# Fitting a minibinder to a helix on TnpV

How do you grip a surface that is oily in one place and charged in another? This site on the TnpV protein from Pseudonocardia combines a helix bearing aromatic, aliphatic and amide side chains with arginines near the N-terminus. A binder has to cover nonpolar surface while compensating any polar groups it takes away from water.

Target sequence: MNRYGRQAMQHWQTYLPNRYAQITNPQQHFTTLGNEVQDEIETLAADRANQEGPAGTYLDQVGRLNRIQAQAEEQVLAERVLLPPEADDPTPAEPHR

The starting design, an 80-residue minibinder: SLRDEIRAFYEENTRLAIRKVAGGKGAGATEADLGPEHQEHLAHIRREYESVMLAPEPDLDALEDVMRKLKQLFAIILNA

Backbone model:
Amino acid sequence: MNRYGRQAMQHWQTYLPNRYAQITNPQQHFTTLGNEVQDEIETLAADRANQEGPAGTYLDQVGRLNRIQAQAEEQVLAERVLLPPEADDPTPAEPHR
Amino acid sequence: SLRDEIRAFYEENTRLAIRKVAGGKGAGATEADLGPEHQEHLAHIRREYESVMLAPEPDLDALEDVMRKLKQLFAIILNA
Repeated sequence: MNRYGRQAMQHWQTYLPNRYAQITNPQQHFTTLGNEVQDEIETLAADRANQEGPAGTYLDQVGRLNRIQAQAEEQVLAERVLLPPEADDPTPAEPHR
Repeated sequence: SLRDEIRAFYEENTRLAIRKVAGGKGAGATEADLGPEHQEHLAHIRREYESVMLAPEPDLDALEDVMRKLKQLFAIILNA
């Protein structure tokens, strides 16, 4: 399981506990998700790099690719990993309050 | 192993970069034959590679990160 899968698993355990509990095989689920996220980040970063094209010195290009990678990572994590927390449902299942 | 893959990628792409930048000086070109800017670029790539590959026990995340970074840095040289 890569770091994206571990991050997703931790986020879901913390903020999406009901969805997490419904997963039959969490290790396999988050391993697959982590690999998909990594591939999506790499694809998005490559597409963005091709759209912008090369510019400037070697160090300018290093900085450009680092920025593109970071932006791609932030976008894919927001879409696939850092899902909104589950809304607390005021159900009758908590009668002690 | 991922470690063997990273080593093979680094060695192959270093050779390709030297050949491209040397501008057809033949198969005998070495890093020392390159201009100082290109020597500095290859030295930068080597430092990134060594920071992970010479560490006592790099974790899987560090190995994946250095492979991604090497691909980016070599692409700058090879696509120039």

On the binder's second helix, H41 and H44 lie against target Y58. On its third, L73 and I76 meet the patch around target V62, R68 touches target Q69, and D61 and D65 form salt bridges with target R6 and R3, respectively.

All structures and outcomes here are computed predictions, and none has been tested in an experiment. Each design is built on, and compared with, the best one so far, called the baseline.

## 1. H41L + R68W

Q: H41L + R68W would impair predicted recognition of the target. True?

A: True, predicted recognition is much worse. In the baseline, H41 rests against target Y58 and R68 against target Q69, but the variant cannot be placed reliably on the target. Both positions become more hydrophobic at once, so their effects cannot be separated. Neither replacement is kept.

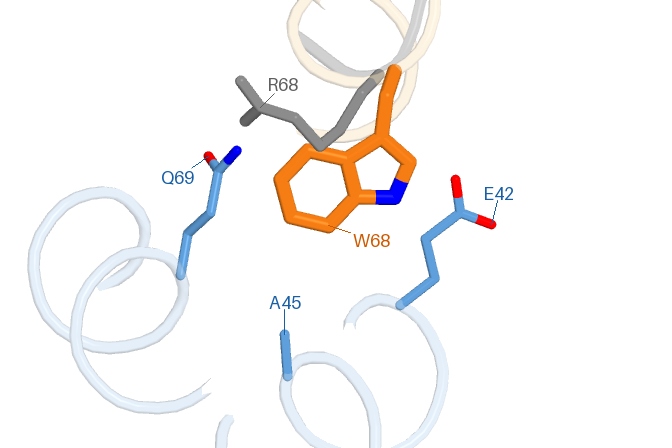
R68W near target E42, A45 and Q69, with the old side chain in gray, the new one in orange and target residues in blue. Throughout, dashed lines are the polar contacts of just the one model drawn; only those that persist from model to model count as bonds in the text.

## 2. R3K

Q: What would you expect if R3K were applied to the binder?

A: Expect roughly unchanged binding. The binder's own R3 sits on its first helix, where neither arginine nor lysine makes lasting contact with the target. Preserving the charge outside the interface plausibly disturbs little. The baseline stays.

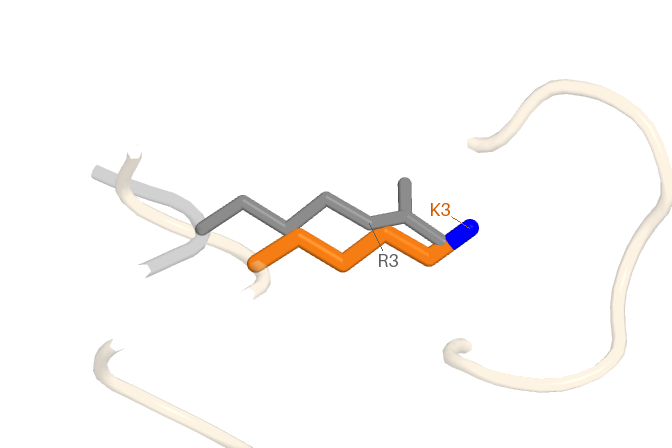
R3K on the binder, with no target residue near enough to draw.

## 3. R68W

Q: Does R68W alone bring about stronger predicted binding than the baseline?

A: No, predicted binding weakens. Besides touching target Q69, R68 lies near the like charge of target R3. Tryptophan removes that potential repulsion, yet leaves the binder without a well-defined position. A rigid, bulky ring may suit this polar neighbourhood less than a flexible arginine. R68 stays.

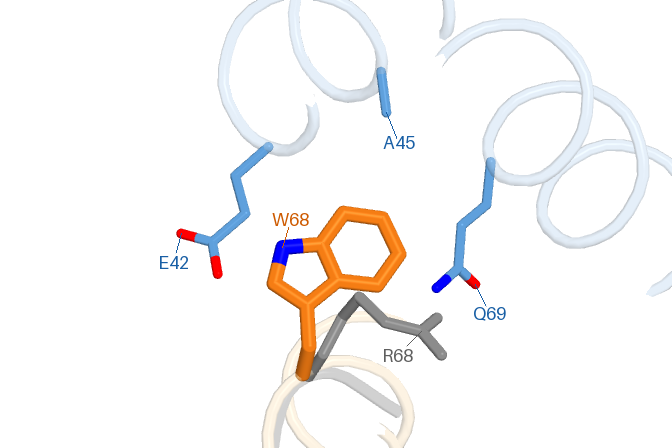
R68W with target E42, A45 and Q69.

## 4. L73Y

Q: How would you characterise the binding outcome of L73Y?

A: Improved binding is predicted. Leucine at this third-helix position touches target V62. Tyrosine keeps that contact and adds a hydrogen bond to target N66, so a ring tipped with a hydroxyl seems to suit the border between nonpolar and polar surface.

Elsewhere, binder L60 now meets target R6, while binder E64 touches target N2 and hydrogen-bonds to the backbone of target R3. Binder R68 also no longer sits close to that arginine's charge. L73Y joins the baseline.

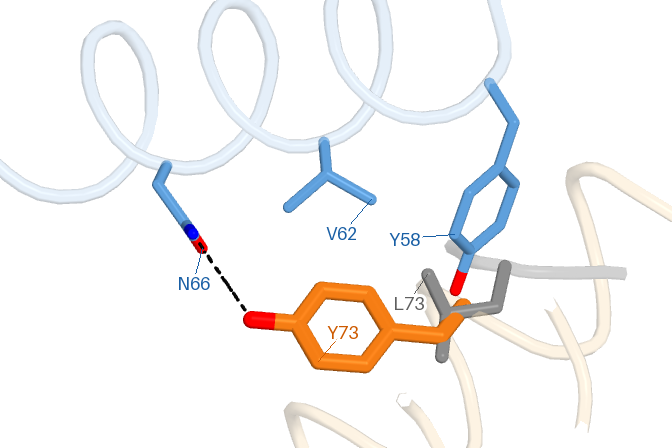
L73Y with target Y58, V62 and N66.

## 5. H44E

Q: Would H44E hurt the binder's grip on the target?

A: Yes, the predicted grip is far weaker. In the baseline, H44 hydrogen-bonds to target Y58 and nestles against both that ring and target V62. With glutamate, no dependable complex emerges. The cost of burying a negative charge beside nonpolar groups is a likely reason, and the replacement is dropped.

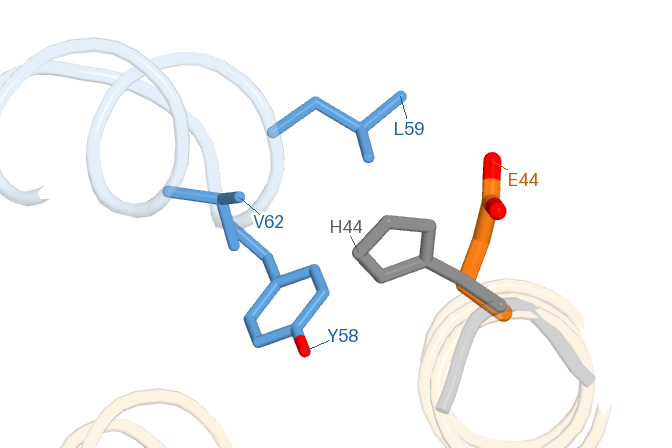
H44E with target Y58, L59 and V62.

## 6. H44W

Q: Suppose someone swaps in H44W. Is that an upgrade for binding?

A: No, it is a large predicted downgrade. Histidine's contacts with target Y58 and V62 give way to an uncertain arrangement. Tryptophan offers plenty of nonpolar surface, but its double ring may be too large for the space. The baseline is unchanged.

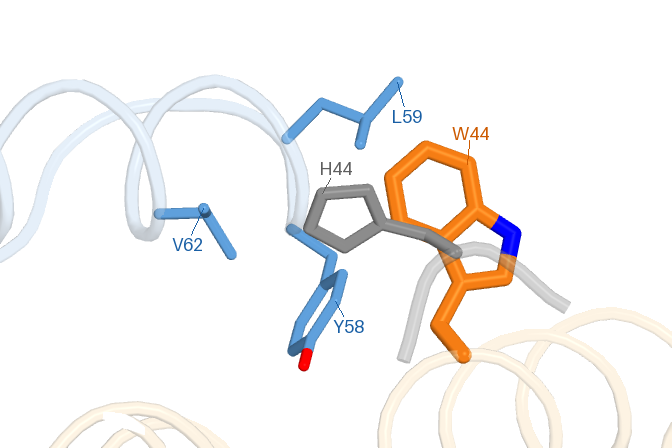
H44W with target Y58, L59 and V62.

## 7. I76V

Q: I76V would impair predicted recognition of the target. True?

A: True, and the predicted loss is large. From the third helix, I76 reaches in among target Y58, Q61, V62 and L65. Valine is only one carbon smaller, yet the binder no longer settles convincingly. This suggests that isoleucine's full reach matters, and I76 stays.

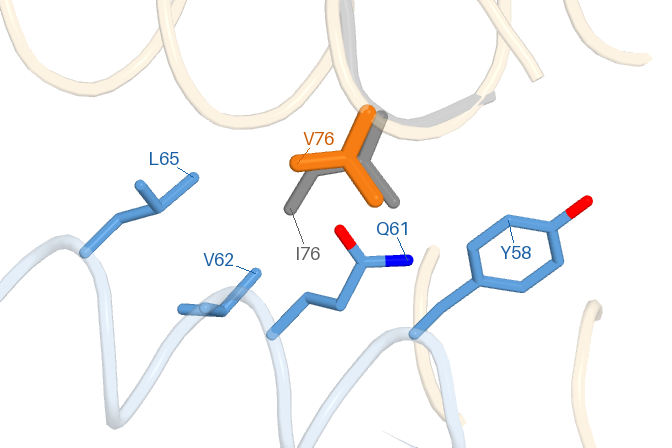
I76V with target Y58, Q61, V62 and L65.

## 8. H44S

Q: What would you expect from a binder carrying H44S?

A: Expect much weaker binding. No trustworthy placement emerges for this variant. Serine can form hydrogen bonds, but it is probably too short and polar to cover target Y58 and V62 as histidine does. The baseline holds.

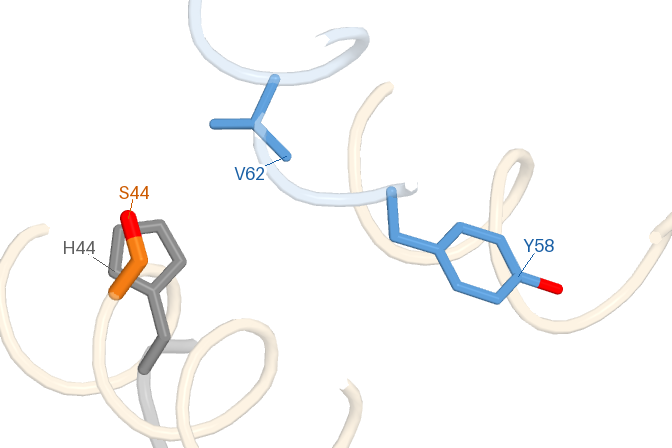
H44S with target Y58 and V62.

## 9. I76K

Q: Does I76K give stronger predicted binding than the baseline?

A: No, predicted binding weakens sharply. Isoleucine's fit among target Y58, Q61, V62 and L65 gives way to a poorly defined complex. Lysine has length to spare, but would presumably carry its charge into a largely oily patch. It is not kept.

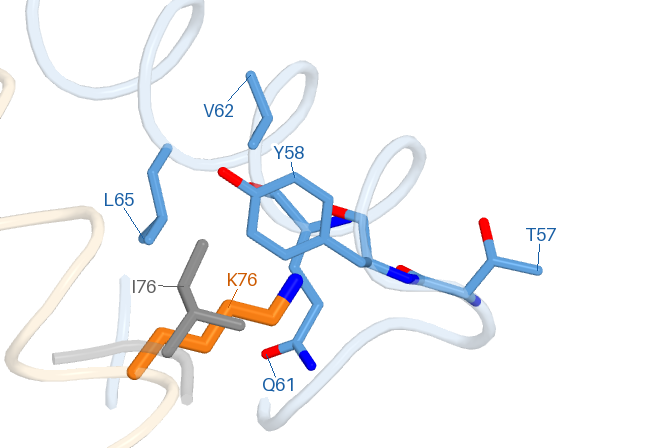
I76K laid onto the earlier design's pose, with target T57, Y58, Q61, V62 and L65.

## 10. A75S

Q: How would you describe the binding outcome of A75S?

A: Predicted binding improves. Position 75 adjoins I76 on the binder's third helix, but neither alanine nor the more polar serine touches the target consistently. The contacts do not explain the gain. The baseline now carries L73Y + A75S.

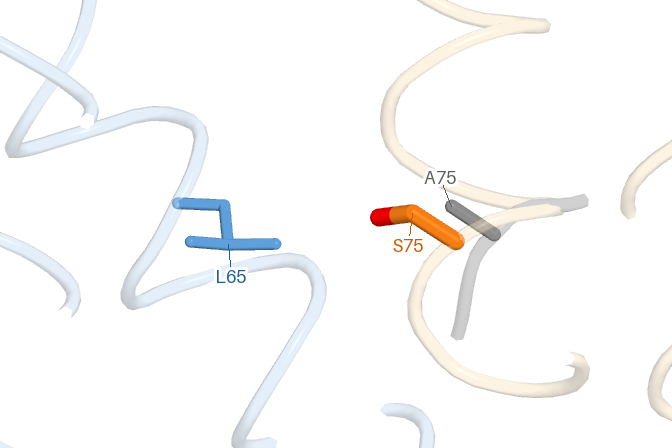
A75S with target L65.

## 11. L60D + Y73I

Q: Would L60D + Y73I hurt the binder's grip?

A: Yes, the modelled grip weakens greatly. On the third helix, L60 leans against target R6, whereas aspartate makes no lasting contact despite its complementary charge. Isoleucine at 73 touches target Y58, giving up tyrosine's contact with target V62 and its hydrogen bond to target N66.

Binder H44 also loses target V62, and binder E64 loses its hydrogen bond to the target R3 backbone and a salt bridge to target R6. Either replacement, or both, could be responsible, and neither is kept.

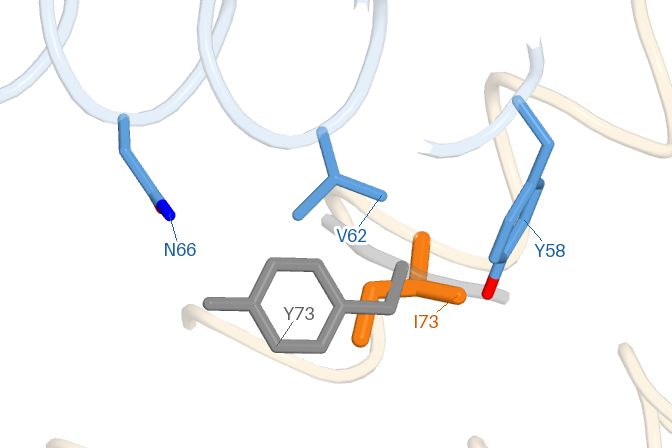
Y73I with target Y58, V62 and N66.

## 12. G35S

Q: Suppose G35S is swapped in. Is that an upgrade?

A: No, it is a predicted downgrade. This binder loop position has no stable contact with the target before or after, so the contacts offer no explanation. Glycine may allow a backbone shape that is harder for serine to adopt. G35 stays.

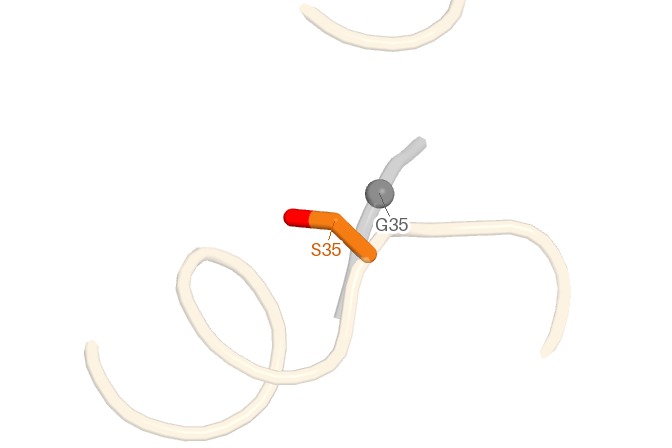
G35S, with no target residue near enough to draw.

## 13. H41F

Q: H41F would impair predicted recognition of the target. True?

A: True, predicted recognition suffers badly. Histidine touches target Y58, while phenylalanine also reaches target L59 and V62. The binder shifts, bringing its E37 and H38 against target Y58. Binder H44 now meets target L59 and loses both its packing and its hydrogen bond with target Y58. The larger ring seems to gain contacts at its neighbour's expense, and it is dropped.

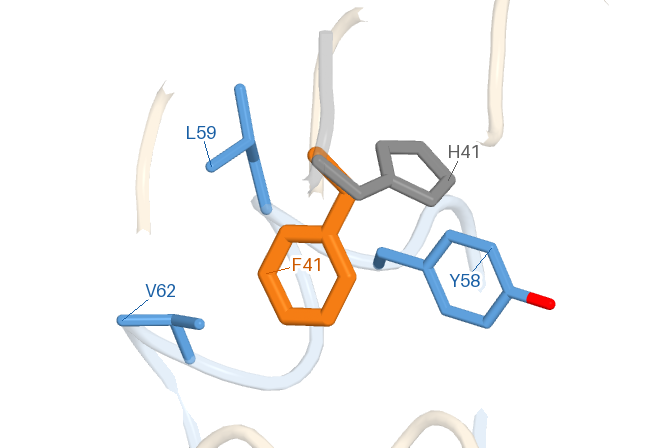
H41F with target Y58, L59 and V62.

## 14. I76R

Q: What would you expect if the binder carried I76R?

A: Expect far weaker binding. Where isoleucine fits against target Y58, Q61, V62 and L65, arginine yields no reliable arrangement. As with lysine, a long, charged side chain probably mismatches the patch. I76 remains.

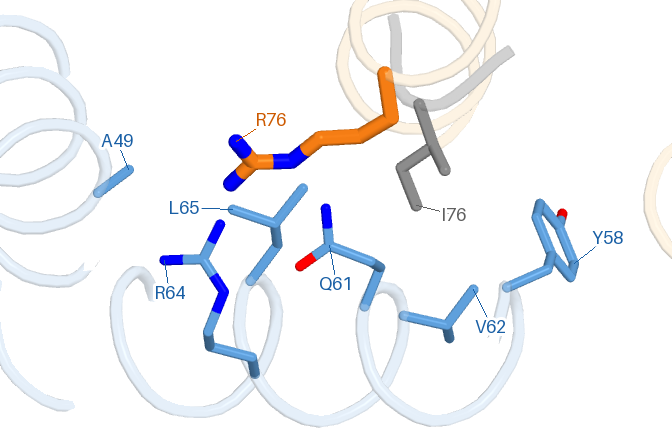
I76R laid onto the earlier design's pose, with target A49, Y58, Q61, V62, R64 and L65.

## 15. H41Y

Q: Does H41Y bring about stronger predicted binding than the baseline?

A: No, predicted binding falls steeply. Like phenylalanine, tyrosine extends beyond target Y58 to target L59 and V62. Binder H38 gains packing and a hydrogen bond with target Y58, and binder E40 meets target L59, but binder H44 loses its hold on target Y58 and V62. Again, a larger ring appears to crowd out position 44. The baseline stands.

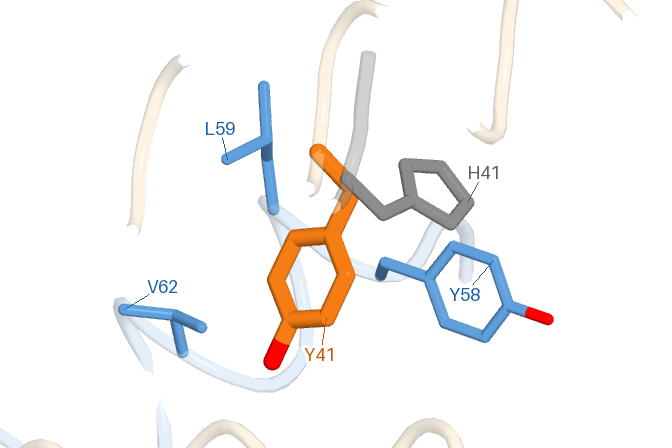
H41Y with target Y58, L59 and V62.

## 16. H41L + H44L

Q: How would you characterise the binding outcome of H41L + H44L?

A: Improved binding is predicted. L41 keeps the contact with target Y58. L44 keeps the one with target V62, though it gives up histidine's packing and hydrogen bond with target Y58. Binder E37 now lies against target T57 and Y58 and hydrogen-bonds to the latter's backbone, while binder Q72 loses touch with target L65.

Leucines plausibly cover this oily surface without the crowding of large rings, and the H44 hydrogen bond is evidently dispensable in this setting. Neither replacement is tried alone, so the credit belongs to the pair. Both join the baseline.

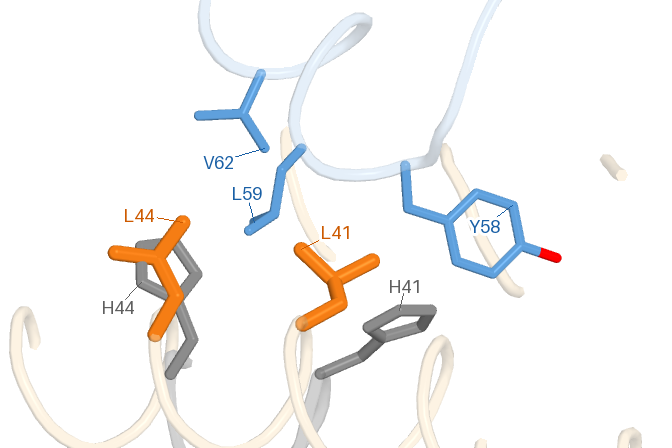
H41L + H44L with target Y58, L59 and V62.

## What this target wants

The best design carries H41L + H44L + L73Y + A75S. It is predicted to bind far better than the start, with a confidently modelled interface.

Final sequence: SLRDEIRAFYEENTRLAIRKVAGGKGAGATEADLGPEHQELLALIRREYESVMLAPEPDLDALEDVMRKLKQYFSIILNA

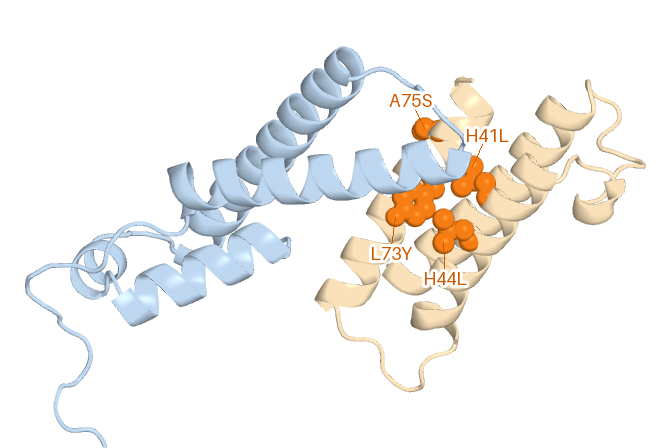
The whole final complex, with the target in pale blue, the binder in pale orange and side chains that differ from the start as orange spheres.

The predictions favor medium-sized, nonpolar side chains over target Y58 and V62: isoleucine at binder position 76, and leucines together at 41 and 44. At binder position 73 they favor tyrosine, which touches target V62 while hydrogen-bonding to target N66.

Polar contacts complete the modelled interface, although most are never varied. Binder D61 and E64 pair with target R6, binder D65 pairs with target R3, binder Q72 hydrogen-bonds to target Q69, and binder E37 and H38 hydrogen-bond to target Y58. Serine at binder position 75 and glycine at 35 are also preferred, for reasons the contacts do not reveal.

On the binder, the predictions argue against shortening or charging position 76, placing phenylalanine or tyrosine at 41, putting tryptophan at 68, or making 44 acidic, tiny or very bulky. Around target Y58, they favor a side chain that fits alongside its neighbours over one that simply touches more of the target.